Q: A lone tyrosine stands among the mostly charged side chains of this largely helical site on a bacteriocin immunity protein from Brochothrix. What is there to go on?

The target sequence is MVNWYASGDERAKEAVKLISETIDTLSKNNHTPLITVLKEGYKELEKPTQSPALILSRLQLSISGCLMKNDIILSNESQKLLSQLSALSHIRYGS

The starting nanobody is QVQLQESGGGLVQAGGSLRLSCAASGNDFSIYYRGWYRQAPGKEREFVAAIWGRRVTDYADSVKGRFTISRDNAKNTVYLQMNSLKPEDTAVYYCASRGDKYWGQGTQVTVSS

Modelled complex:
Amino acid sequence: MVNWYASGDERAKEAVKLISETIDTLSKNNHTPLITVLKEGYKELEKPTQSPALILSRLQLSISGCLMKNDIILSNESQKLLSQLSALSHIRYGS
Amino acid sequence: QVQLQESGGGLVQAGGSLRLSCAASGNDFSIYYRGWYRQAPGKEREFVAAIWGRRVTDYADSVKGRFTISRDNAKNTVYLQMNSLKPEDTAVYYCASRGDKYWGQGTQVTVSS
């Protein structure tokens, strides 16, 4: 549980961890579109060209759209991890 | 901080096999991305294979069916099993962690015809 981050870099580190854990709960048979979205978010957070907050906001939109478009059903574990990832996008830092 | 050490390269005849190893120092090995890339003289570094977490794998088309990425959690090590090697597989092979954020020093693989 993370309630506060000292920098956007720390938010990005936690996000990368959550993305990695989420992918580990998914399967290519059932979740390929979501795995693709998560892989792209991972890569961007590790070598950012924008702030982590902006990257995470766009990632959340991509995740939500992906789940709806593809009628993806998630395990309780996957859903919990994605909820934790979503919570990171609501935390604001100074510069 | 992640440090990566590749090993297992060498000289092999076409059709032969090699297994590369990428040992990592760090506490968060089991869930993080590990990838293999290669660079032949005069060419750009290219993607070879990756493992995401424990079981999601990706392969470049040129190696699919011949190379297998795997891992051993007890040794904090990721492997690249390379079968049916061809002269065009000759390159320095690099291990990368956390996408392509951290890199090893590389190991030379030379496939003679």

A: Every structure and outcome here is computed, and none has been checked by experiment. Residues are numbered sequentially along each chain, not by an antibody scheme. Each mutant is built on and compared with the reference, the best design so far.

Q: The binder's D58, in CDR2, forms salt bridges with the target's K28 and K39. What does D58F do?

A: It is predicted to diminish binding sharply, and no reliable pose emerges. Phenylalanine has no charge to offer the lysines, which may be the cause.

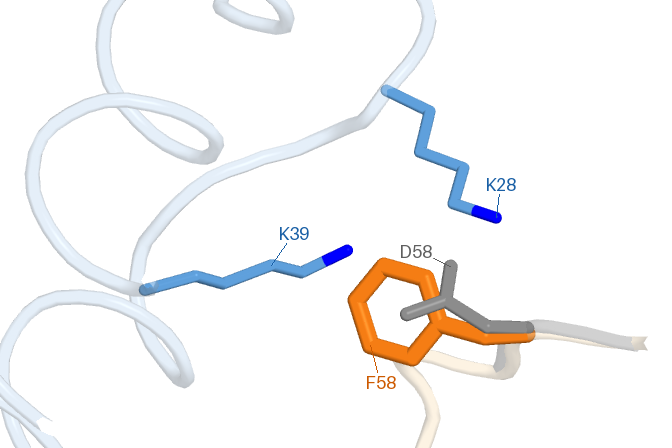
D58F, overlaid on the earlier pose, near the target's K28 and K39, with the old side chain gray, the new one orange and target residues blue. Dashes in these pictures mark polar contacts in a single prediction; a bond that most other predictions lack is treated as absent in the text.

Q: And D58G/G99L? Besides those D58 bridges, it involves G99 in CDR3, which only grazes the target's Y42.

A: The pair comes out far behind in the prediction, with the binder's placement uncertain. Losing the carboxylate is a plausible reason, but this mutant cannot separate the changes.

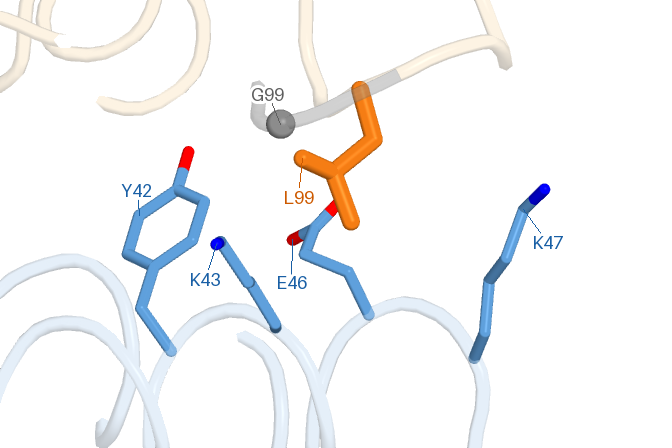
G99L beside the target's Y42, K43, E46 and K47.

Q: W52 in CDR2 lies against the target's I23, K39, Y42 and K43. How does W52I fare?

A: It ranks much worse and yields no trustworthy complex. Isoleucine is hydrophobic too, but probably too small to cover what the flat indole ring covers.

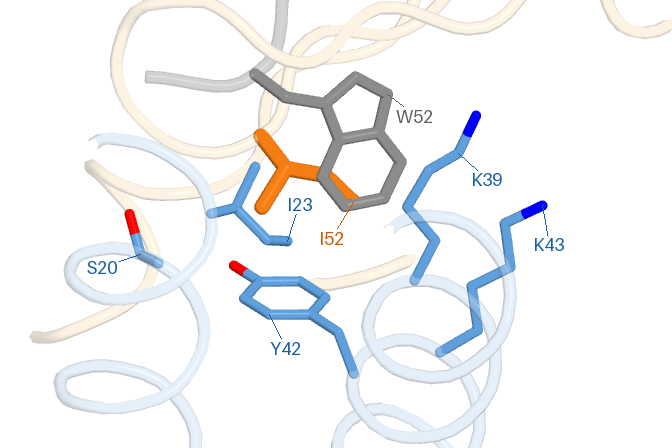
W52I among the target's S20, I23, K39, Y42 and K43.

Q: R54 in CDR2 rests on the target's D24, with a salt bridge and a hydrogen bond from its own backbone. What about R54Y?

A: That is a large predicted loss, with no dependable pose. Tyrosine removes a positive charge near an acid and puts a rigid ring in place of a flexible chain; either could matter.

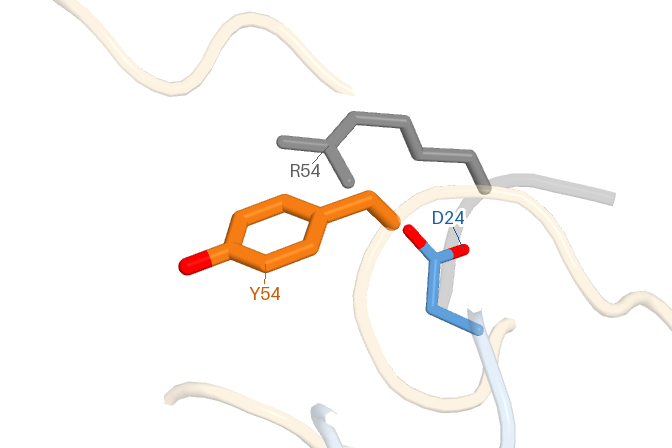
R54Y next to the target's D24.

Q: Back at W52, with its packing on the target's I23, K39, Y42 and K43, what does W52Q give?

A: It is predicted to be strongly deleterious, and the binder finds no convincing position. With both a smaller hydrophobic residue and a polar one falling short, the broad aromatic surface seems to be what counts.

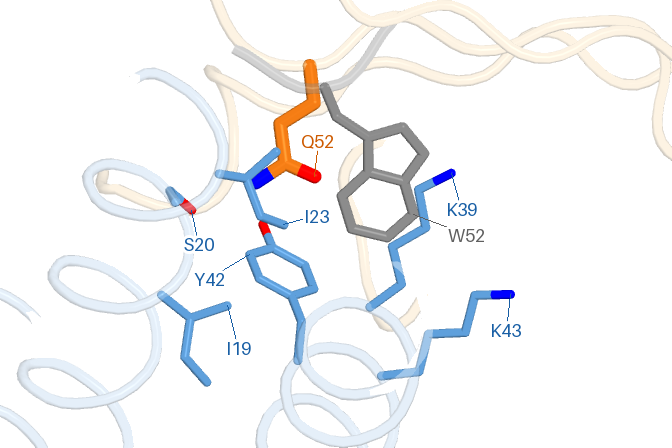
W52Q, overlaid on the earlier pose, with the target's I19, S20, I23, K39, Y42 and K43.

Q: R55 in CDR2 hydrogen-bonds to the backbone of the target's L26. What happens with R55E?

A: The mutant ranks far worse, and its pose is unresolved. Glutamate cannot donate a hydrogen bond to a backbone carbonyl, and its charge may be repelled by the target's nearby D24.

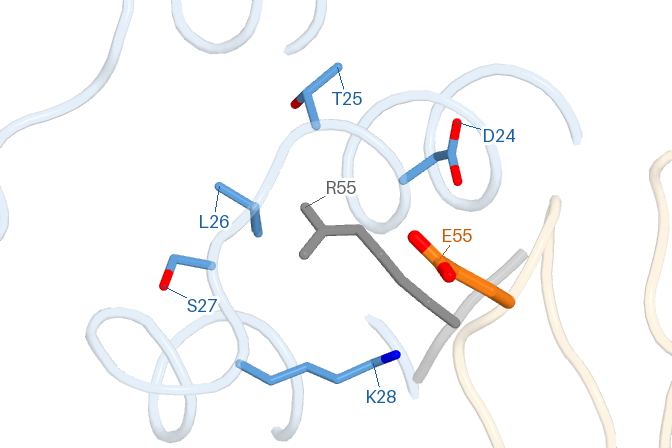
R55E alongside the target's D24, T25, L26, S27 and K28.

Q: What about D58G alone, at the aspartate paired with the target's K28 and K39?

A: Binding is predicted to diminish greatly, again without a reliable pose. This change is enough to account for the D58G/G99L result. Since glycine fares as poorly as bulky phenylalanine, the missing carboxylate is the likely common cause.

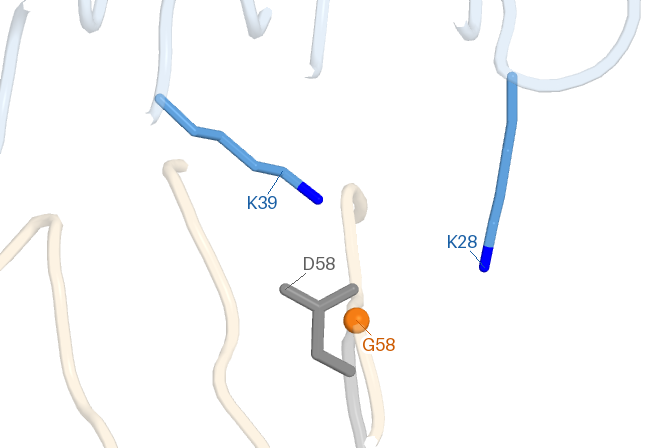
D58G near the target's K28 and K39.

Q: R54Y/D58S alters the residues that bridge to the target's D24 and to its K28 and K39. How do they do together?

A: They come out far behind in the prediction, leaving the docking uncertain. R54Y does that by itself, so this says little about whether serine could stand in for aspartate.

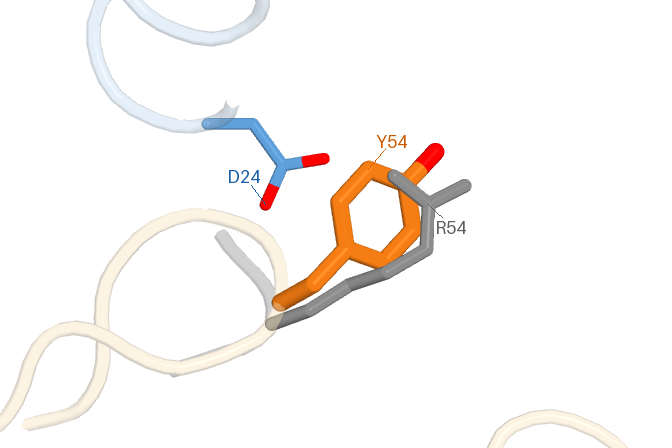
R54Y, overlaid on the earlier pose, beside the target's D24.

Q: In CDR1, I31 sits against the target's S20 and E21. What does I31S do?

A: It is predicted to be neutral, and the starting design remains the reference. Serine makes no lasting contact, so the isoleucine's packing seems dispensable. The R54 salt bridge to the target's D24 and the R55 bond to its L26 also vanish, suggesting that those particular contacts do not fully explain the R54Y and R55E results.

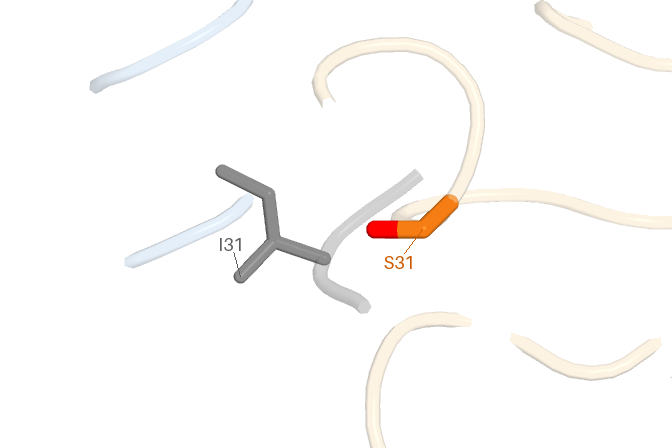
I31S, with the earlier binder overlaid on the new pose and no target residue close enough to draw.

Q: What about G99L alone, where the glycine just brushes the target's Y42?

A: It is predicted to boost binding and becomes the reference. Leucine packs against the target's Y42, K43 and E46, probably filling space that glycine leaves empty. Even charged residues have hydrocarbon stems that a nonpolar side chain can lie on. In D58G/G99L, the change at 58 apparently masked this benefit.

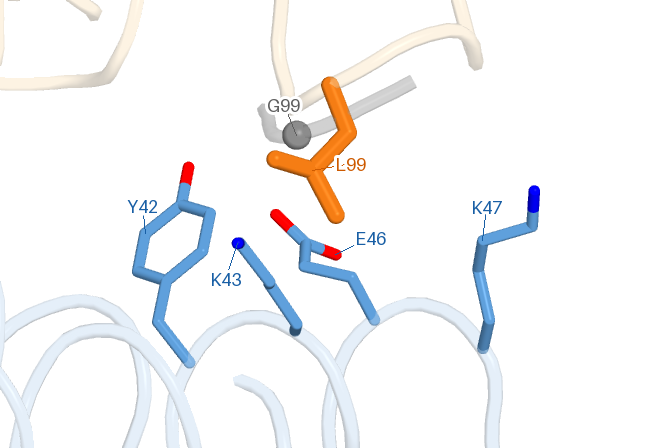
G99L with the target's Y42, K43, E46 and K47.

Q: Next is S30G/V56Y. S30 in CDR1 has no persistent contact, while V56 in CDR2 touches the target's I23 and I35. What follows?

A: The pair comes out ahead in the prediction, and both changes join G99L in the reference. Y56 keeps the isoleucine contacts, reaches the target's K28 and K39, and hydrogen-bonds through its backbone to D24. G30 only skims the target's K17.

CDR1 contacts also shift: the binder's I31 leaves S20 and E21, while its Y32 trades V16 for packing and a hydrogen bond on E21. The tyrosine's wider reach could explain the gain, but this mutant cannot assign the credit.

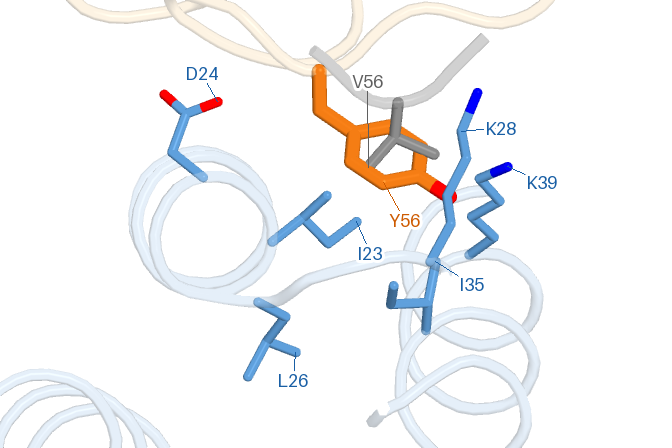
V56Y amid the target's I23, D24, L26, K28, I35 and K39.

Q: G53 in CDR2 makes only glancing contact with the target's S20 and D24. How does G53K compare?

A: It is a predicted gain and is carried into the reference. Lysine lies along the target's E21 and D24 and forms a salt bridge with E21, so a long, positive side chain seems to suit this acidic stretch. The binder's W52 gains packing on the target's S20 and I23, while its Y33 loses touch with Y42.

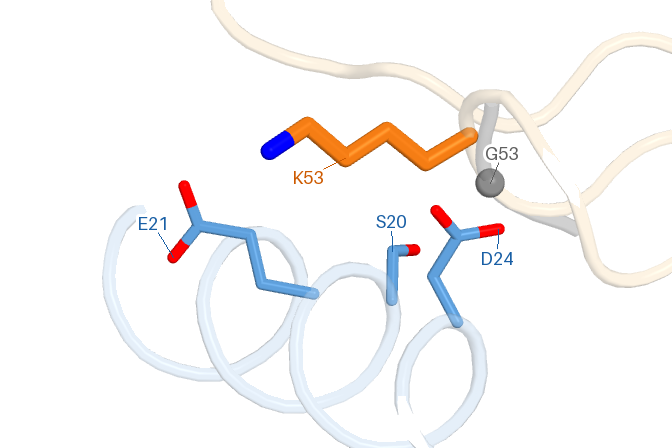
G53K facing the target's S20, E21 and D24.

Q: T57 in CDR2 hydrogen-bonds through its backbone to the target's K28. What does T57W do?

A: It ranks much worse. The hydrogen bond is gone and the tryptophan hardly reaches K28. A backbone bond needs no particular side chain, so the bulky ring may act by disturbing the local shape of the chain.

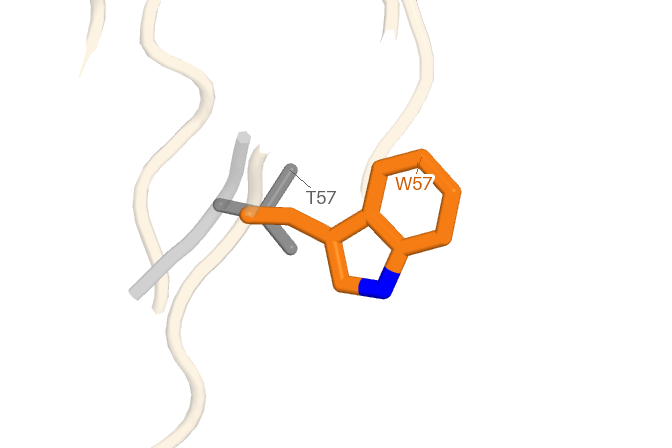
T57W, with no target residue close enough to draw.

Q: In the reference, Y56 packs on the target's I23, K28 and I35 and bonds to D24, while L99 covers Y42, K43 and E46. What about Y56W/L99F?

A: Together they are predicted to be highly deleterious, and no credible pose results. Either larger side chain might crowd its patch, but neither can be singled out.

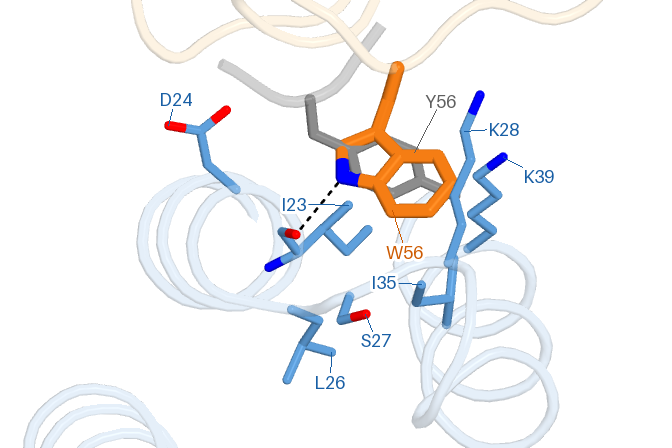
Y56W with the target's I23, D24, L26, S27, K28, I35 and K39.

Q: Y56V restores the starting residue where tyrosine meets the target's I23, D24, K28 and I35. Where does that rank?

A: Worse than the reference. Valine still touches I23 and I35, but the K28 packing and the backbone bond to D24 disappear, and the binder's Y32 slips off the target's K17 and E21. This isolates a benefit from the tyrosine, probably through its reach, while the contribution of S30G stays unknown.

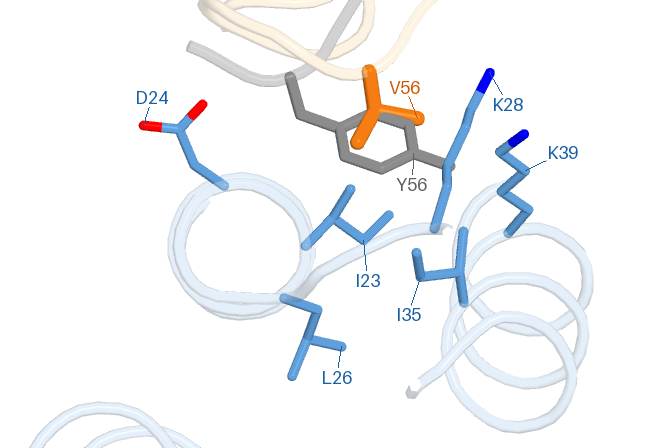
Y56V near the target's I23, D24, L26, K28, I35 and K39.

Q: And Y56S, replacing that same ring on the target's I23, K28 and I35?

A: That brings a large predicted loss. Serine hydrogen-bonds to the target's K39 but gives up the packing and the bond to D24. The order of tyrosine, then valine, then serine suggests that covering this hydrophobic patch is worth more than a new polar contact.

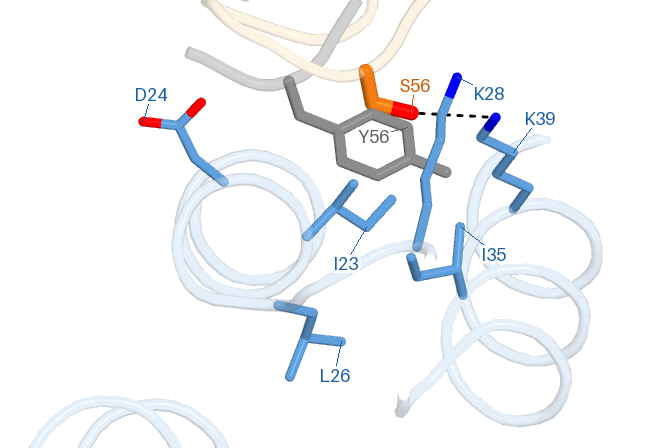
Y56S beside the target's I23, D24, L26, K28, I35 and K39.

Q: L99 rests on the target's Y42, K43 and E46. What does L99V do?

A: It comes out far behind in the prediction. Valine keeps Y42 and K43 but no longer packs on E46, and the binder's K101 loses its hydrogen bond to the E46 backbone. Leucine's extra length, with its branch farther from the main chain, probably fits better.

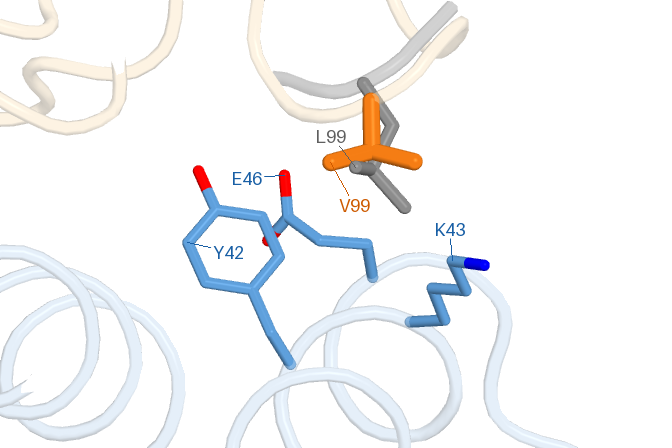
L99V against the target's Y42, K43 and E46.

Q: Which design is best overall?

A: The one carrying S30G/G53K/V56Y/G99L, which ranks far better than the start and has a confidently predicted interface.

Its sequence is QVQLQESGGGLVQAGGSLRLSCAASGNDFGIYYRGWYRQAPGKEREFVAAIWKRRYTDYADSVKGRFTISRDNAKNTVYLQMNSLKPEDTAVYYCASRLDKYWGQGTQVTVSS

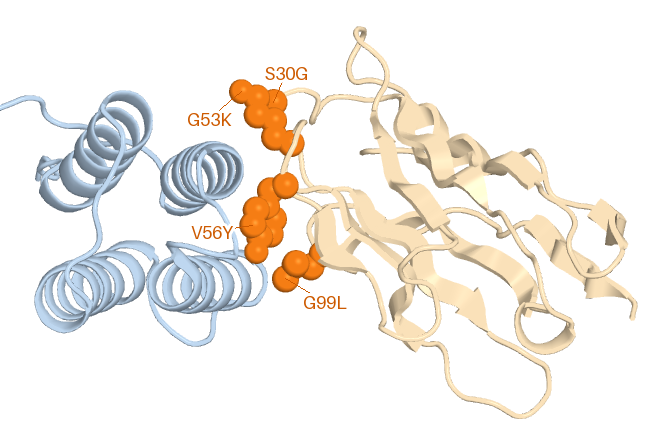
The final complex, with the target pale blue, the binder pale orange and side chains that differ from the start as orange spheres.

Q: So what does this target want from a binder?

A: The predictions favor broad packing flanked by matching charges, mostly from CDR2. The binder's W52 covers the target's S20, I23, K39 and Y42, and Y56 covers I23, K28 and I35. In CDR3, leucine at 99 suits Y42, K43 and E46.

For charge, they favor aspartate at 58 between the target's K28 and K39, and the basic run K53, R54 and R55 facing its E21 and D24. In the final model, K53 bridges to E21 and R55 to D24, while R54 bonds through its backbone. The binder's R98 and K101 pair with the target's E46, and D100 with K47, though no mutant tests these. Position 31 appears tolerant, at least of serine in the starting design.

They disfavor smaller side chains at 52, 56 or 99, loss of the acid at 58, tyrosine at 54, glutamate at 55, tryptophan in place of T57, and enlarging 56 and 99 together.